Q: The target is a DUF6894 domain-containing protein from Microvirga.

Target sequence: MRCFFHLVNDHEEIVDNTGIEVHDLESAKDQAQLAITELRHEIGADIDNWSGWRLDIVCSQGTLLHSMSLNNTVH

Starting nanobody, numbered sequentially: QVQLVESGGGLVQPGGSLRLSCAASGFQIDKTAITWVRQAPGKGPEWIAVITKLGIVFRTDSTKGRFTISRDNAKNTLYLQMTSLKPEDTALYYCAKSGSSGGGRAYRGPGTQVTVSS

Predicted structure:
Amino acid sequence: MRCFFHLVNDHEEIVDNTGIEVHDLESAKDQAQLAITELRHEIGADIDNWSGWRLDIVCSQGTLLHSMSLNNTVH
Amino acid sequence: QVQLVESGGGLVQPGGSLRLSCAASGFQIDKTAITWVRQAPGKGPEWIAVITKLGIVFRTDSTKGRFTISRDNAKNTLYLQMTSLKPEDTALYYCAKSGSSGGGRAYRGPGTQVTVSS
């Protein structure tokens, strides 16, 4: 299945126009978490506030499958 | 050895468009996150956009979505599409990546100058 990963807050949306092919939703969630970790590593020091940002996993038909906060790295 | 070479800068009028390129060698562009950064005269560096190795994009709010990062893995090249350019966008633009030891932007190119002048 092809999933799109949008970064969203209350005021704007950064649209993923490419997407990735994944086996299932659980694989999409794993890819999303890896991407969040990578963003924190590369630009986390340059961003004052991560709160309010979330990563939305969307299918090719536009359905929201899952949403995860960029602050939600604690279990 | 890692090398990044930017091109596509120049002089452009306000409202214009440019596409910057960052040609990479010594590594595969889809195996690491890569960032576009700009530095205006008398200012510190400002990150513009990042593309993760998985292809997820995050962009700085200050450009209000006017700039789009993309890559071509077959050409090992990163792009920055700039539209609706303003004089405030005048800066040296370069791409950067972290090294294997982590921490910051260990590798960068010499940059390409963008000048927006009325």

All structures and binding effects here are computed predictions, not measurements.

The first mutant is T32Y+F58I+G103E. In the binder's CDR2, F58 rests against target L7, I14, L39, I43, I47, W50 and W53, while T32 (CDR1) and G103 (CDR3) graze target E38 and H41. Any binding penalty?

A: Yes, a large predicted penalty, with no reliable bound arrangement. Removing a ring from that hydrophobic patch is a plausible cause. The starting design remains the parent until a mutant beats it.

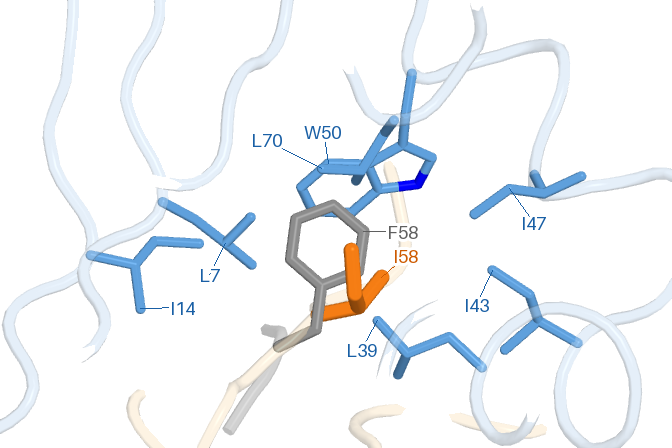
F58I near target L7, I14 and L39, with the old side chain gray, the new one orange and target residues blue. The close-ups each come from a single predicted structure, whose polar contacts are dashed; the text follows the consensus of the predictions, so the two can differ.

Q: Is binding gained or reduced with T32H+T52L+F58Y? Binder T52, in CDR2, lies against target E38 and L39.

A: Gained, in the prediction, and this becomes the parent. The binder shifts: Y58 hydrogen-bonds to the target's F5 backbone, L52 also reaches target A35, and H32 makes no lasting contact. The added hydroxyl and larger nonpolar side chain may both help.

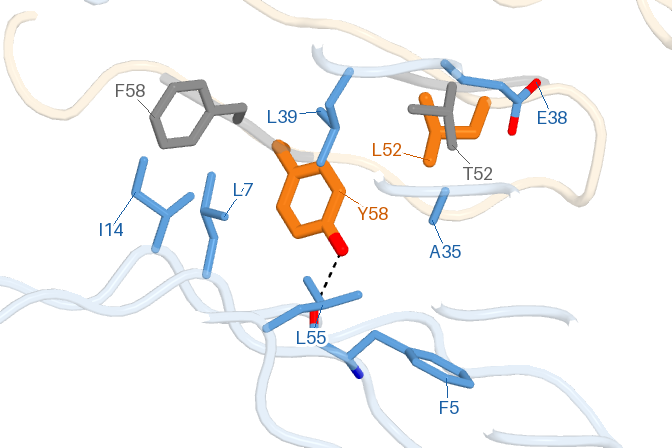
F58Y+T52L with target F5, A35, E38 and L39.

Q: L52F+Y58R+R59G replaces both those CDR2 residues and R59, which brushes target I14 and N17. Does it lose or gain affinity?

A: It loses heavily in predicted affinity and cannot be placed confidently. Arginine probably suits the hydrophobic surroundings of Y58 poorly.

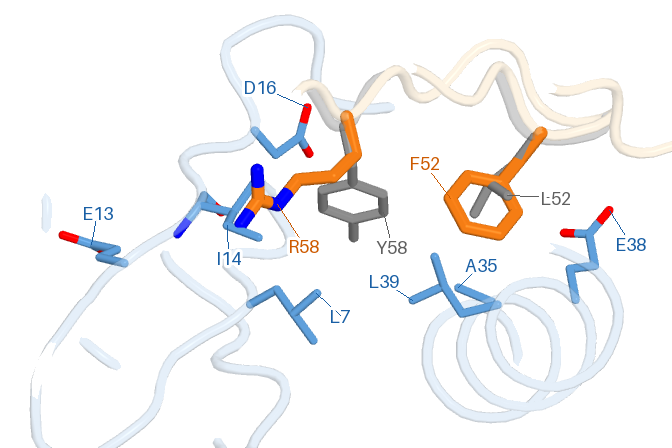
Y58R+L52F overlaid on the parent's pose, near target L7, I14 and L39.

Q: Binder K53 (CDR2) hydrogen-bonds through its backbone to target E38, and R105 (CDR3) forms a salt bridge with target D46. Any penalty from K53R+Y58L+R105Y?

A: Yes, a severe one is predicted, with no dependable pose. Giving up Y58's ring and hydroxyl along with R105's charge may be too much.

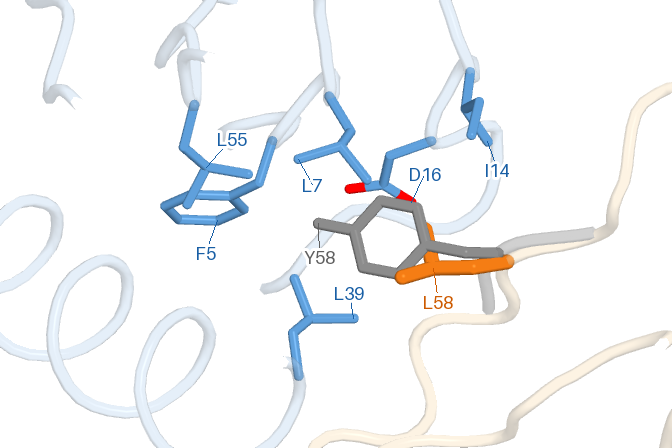
Y58L overlaid on the parent's pose, near target F5, L7 and L39.

Q: K53S+V57T+R105L also alters V57 in CDR2, which skims target V15, D16 and T18. Is binding gained or reduced?

A: Reduced, as modelled. S53 adds a hydrogen bond to target E38, and T57 bonds to target T18 and the N17 backbone. L105 loses the salt bridge, which may outweigh those additions here.

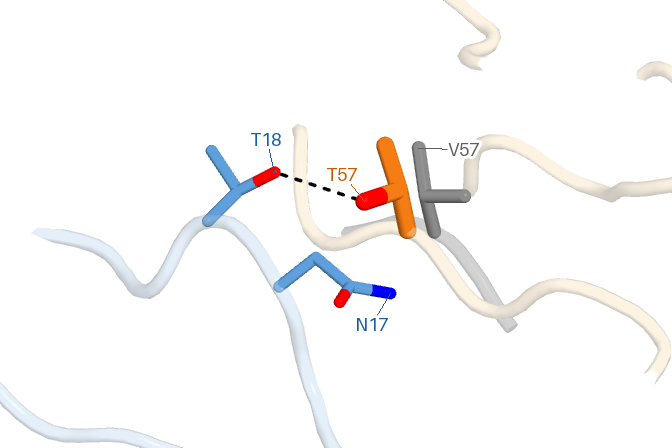
V57T beside target N17 and T18.

Q: Binder A96 and K97, in CDR3, hardly reach target E42. Does Y58F+A96K+K97Y lose or gain affinity?

A: It loses predicted affinity. F58 still packs but cannot bond to the target's F5 backbone, suggesting the hydroxyl matters. However, CDR3 also loses its bonds to target H41 and D46.

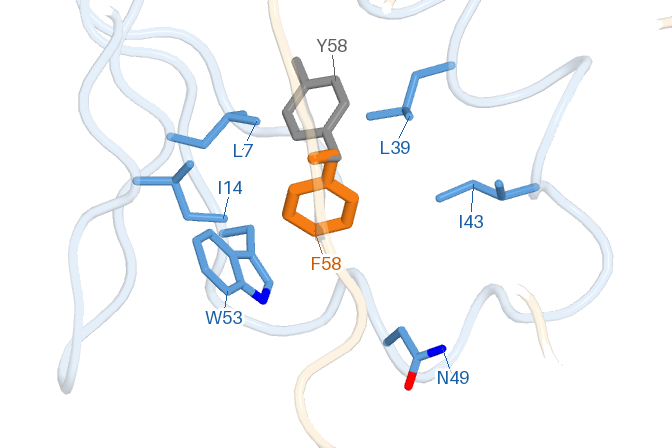
Y58F near target L7, L39 and W53, with the parent overlaid on the new pose.

Q: Binder I56, in CDR2, sits against target F5, D16 and I20. Any penalty from L52H+K53R+I56Y?

A: Yes, a large computed penalty, and no trustworthy placement. Two new rings may crowd the CDR2 interface.

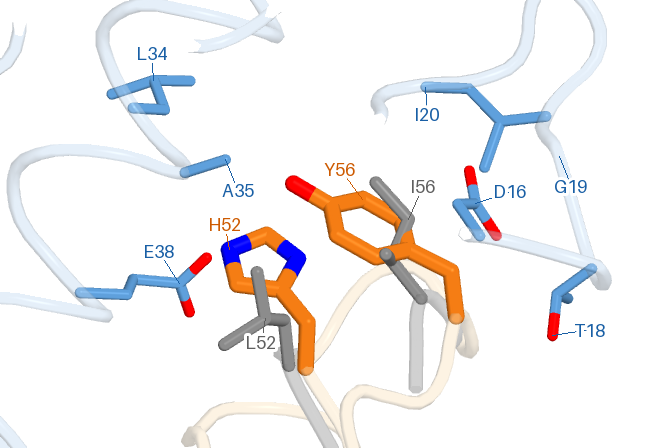
I56Y+L52H overlaid on the parent's pose, near target D16, I20 and A35.

Q: I56A+Y58M+A96N changes two binder residues touching target F5 and one grazing target E42. Is binding gained or reduced?

A: Greatly reduced, the model predicts, with the pose uncertain. Shrinking I56 while removing Y58's ring probably strips away too much packing.

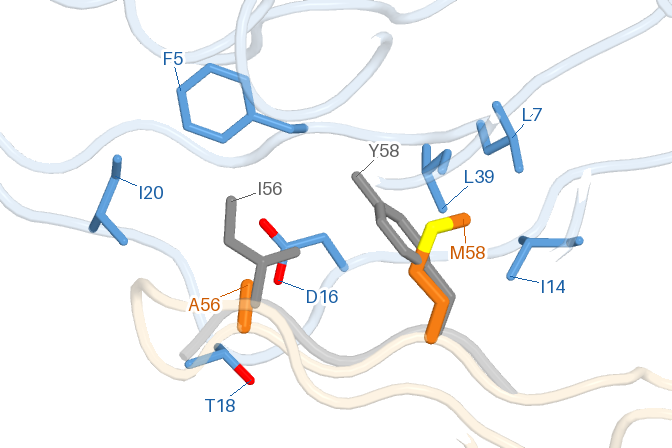
Y58M+I56A overlaid on the parent's pose, near target F5, I14 and I20.

Q: Binder A33 (CDR1) nestles against target E38 and E42, and G104 (CDR3) shares a backbone hydrogen bond with target H41. Does A33Y+K97Y+G104L lose or gain affinity?

A: Predicted affinity falls sharply, and no convincing complex emerges. Those two small residues may occupy spaces too tight for bulky replacements.

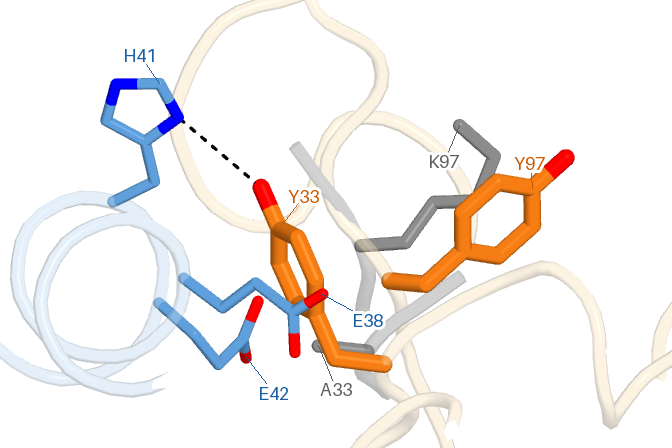
A33Y+K97Y with target E38, H41 and E42.

Q: In CDR2, K53 leans on target E38, and L54 on target I20 and Q31. Any penalty from K53S+L54A?

A: None; it's a predicted bonus, making this the parent. S53 keeps the backbone bond to target E38 and adds one through its hydroxyl, while A54 still touches target I20. The extra bond may help, though K53S also appears in an earlier losing mutant.

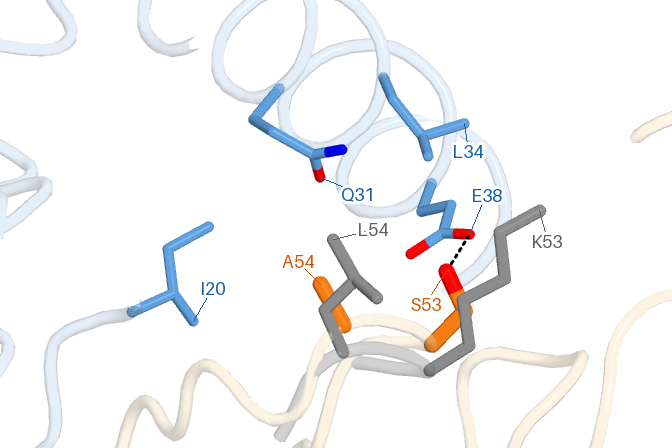
K53S+L54A with target I20, Q31 and E38.

Q: Is binding gained or reduced with L52M+I56L? Binder L52 touches target A35, E38 and L39, and I56 touches target F5, D16 and I20.

A: Reduced, by prediction. M52 keeps only target L39, and L56 trades target D16 for G19. Both remain hydrophobic, so shape seems to matter.

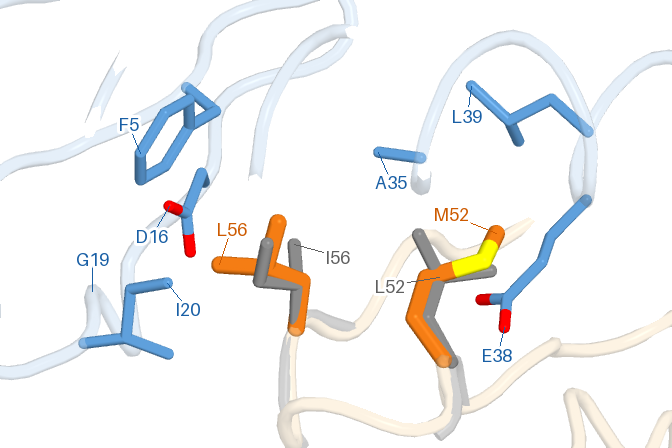
I56L+L52M with target F5, G19, I20 and L39.

Q: In CDR2, G55 grazes target T18 and R59 grazes target I14 and N17. Binder R105 now holds both target D46 and the E42 backbone. Does G55N+R59H+R105L lose or gain affinity?

A: It loses modelled affinity. L105 makes no stable contact, N55 and H59 contribute little, and neighboring CDR2 packing thins. Apparently nothing compensates for the lost arginine.

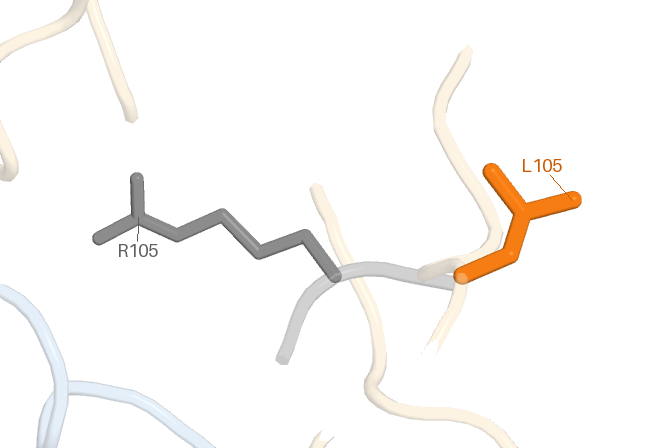
R105L, with the parent overlaid on the new pose.

Q: Binder T35 (CDR1) hydrogen-bonds to target E42, which K97 brushes, and A54 touches target I20. Any penalty from T35R+A54W+K97R?

A: Yes, a large predicted one, although R35 forms a salt bridge with target E42 and W54 spreads across target F5, I20, Q31 and A35. R105 loses its bonds, but the contacts do not explain so steep a drop.

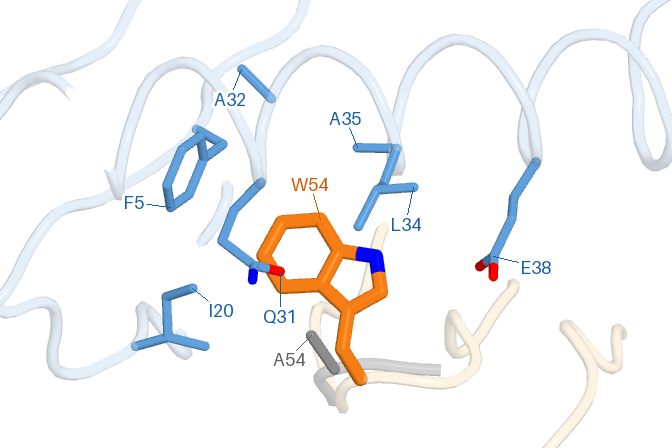
A54W with target F5, I20, Q31 and A35.

Q: A33K+V57H+Y58A changes the alanine against target E38 and E42, the valine near target T18 and the tyrosine bonded to target F5. Is binding gained or reduced?

A: Much reduced, computationally, with no settled pose. Alanine likely leaves the tyrosine's space empty, and lysine may not fit despite its acidic neighbors.

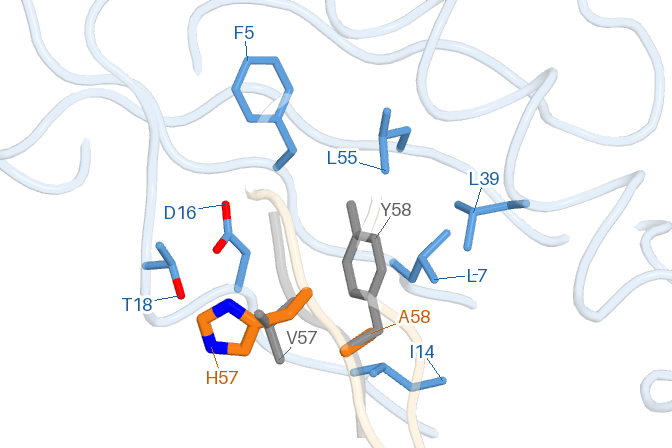
Y58A+V57H overlaid on the parent's pose, near target F5, T18 and L39.

Q: In CDR3, S98 hydrogen-bonds to target E42, while K97 and G102 skim target E42 and H41. Does K97Q+S98R+G102E lose or gain affinity?

A: Neither; predicted affinity is about level, so the parent stays. R98 packs against target H41 and E42 and bonds to the latter, perhaps offsetting R105's lost bonds.

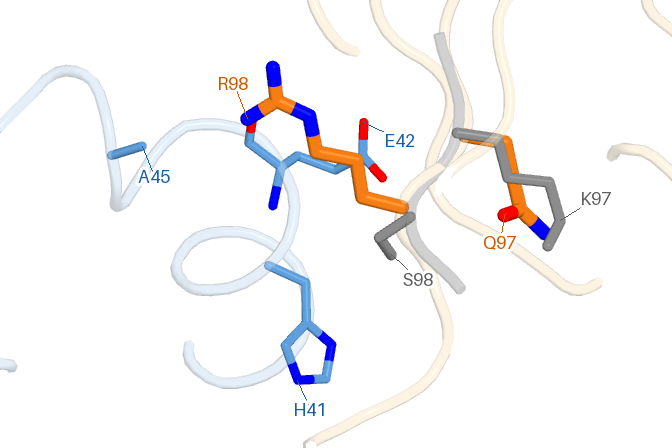
S98R+K97Q with target H41, E42 and A45.

Q: Any penalty from T35I+I56N+R105L? It replaces the threonine bonded to target E42, the isoleucine against target F5 and the arginine paired with target D46.

A: Essentially none is predicted, and no bonus either, so the parent stands. I35 packs against target E42, N56 bonds to target D16, and V57's backbone bonds to target N17 and T18. These may balance the lost bonds and packing.

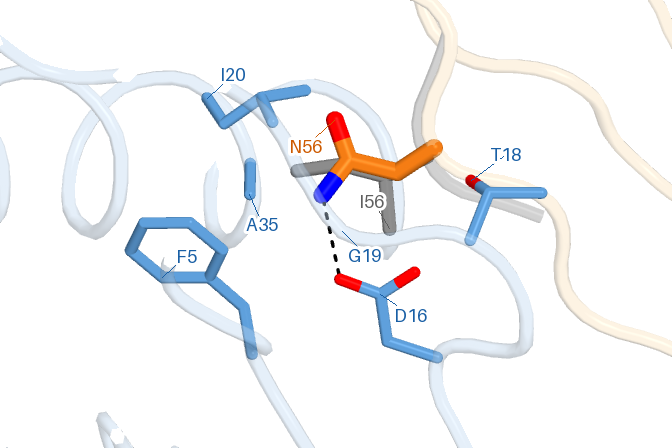
I56N with target F5, D16 and T18.

Q: Is binding gained or reduced with T35H+Y58L+G102F? Binder T35 and Y58 bond to target E42 and F5, while G102 grazes target H41.

A: Strongly reduced, in the model. H35 keeps a bond to target E42. L58 touches target L7, I14 and L39 without the backbone bond, and framework W47 loses target I43 and D46. Hydrophobicity alone seems insufficient at binder position 58.

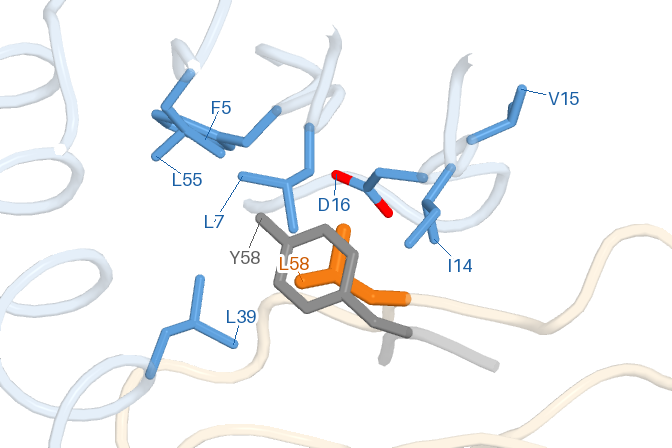
Y58L with target F5, L7, I14 and L39.

Q: Binder K31 (CDR1) has no lasting contact, I56 rests on target F5, D16 and I20, and V57 skims the target loop around D16. Does K31D+I56R+V57T lose or gain affinity?

A: It gains predicted affinity and becomes the parent. R56 retains those contacts, adds target G19 and A35, and hydrogen-bonds to target Q31's backbone and side chain. T57 bonds to target N17 and T18, while D31 stays unengaged. Arginine's long stem and polar tip plausibly combine packing with bonding, though no swap is isolated.

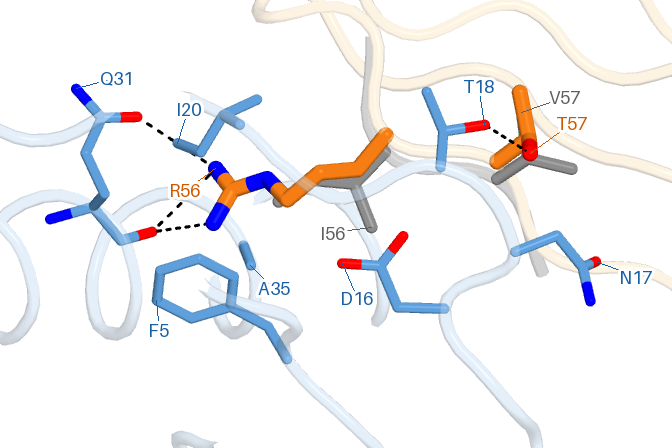
I56R+V57T with target F5, N17, T18 and Q31.

Q: Which design is best overall?

A: That one, which carries K31D+T32H+T52L+K53S+L54A+I56R+V57T+F58Y. It is predicted to bind far better than the start, with a confidently modelled interface.

Final sequence: QVQLVESGGGLVQPGGSLRLSCAASGFQIDDHAITWVRQAPGKGPEWIAVILSAGRTYRTDSTKGRFTISRDNAKNTLYLQMTSLKPEDTALYYCAKSGSSGGGRAYRGPGTQVTVSS

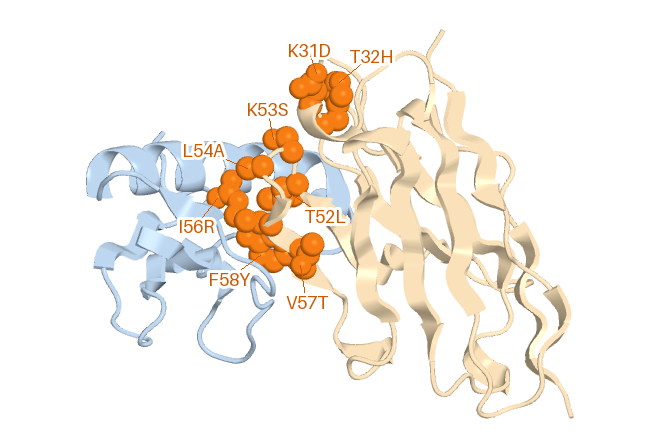
The final complex, with the target pale blue, the binder pale orange and side chains differing from the start as orange spheres.

Q: What does this target want from a binder?

A: The predictions favor an interface led by CDR2, though swaps always come in groups, so individual roles are inferred. Binder position 58 favors an aromatic ring, preferably tyrosine, which packs while bonding to the target's F5 backbone. Leucine suits 52, against the target helix at A35 and L39. Serine at 53, arginine at 56 and threonine at 57 supply hydrogen bonds to target E38, Q31 and T18, respectively.

Around these, the binder's small A33 and hydroxyl-bearing T35 and S98 meet target E42, and framework W47 covers target I14 and I43. Binder R105 pairs with target D46, although other contacts seem able to compensate for it.

The predictions argue against nonaromatic residues at 58, rings at 52 and bulk at 33, all of which appear only in mutants that fare far worse.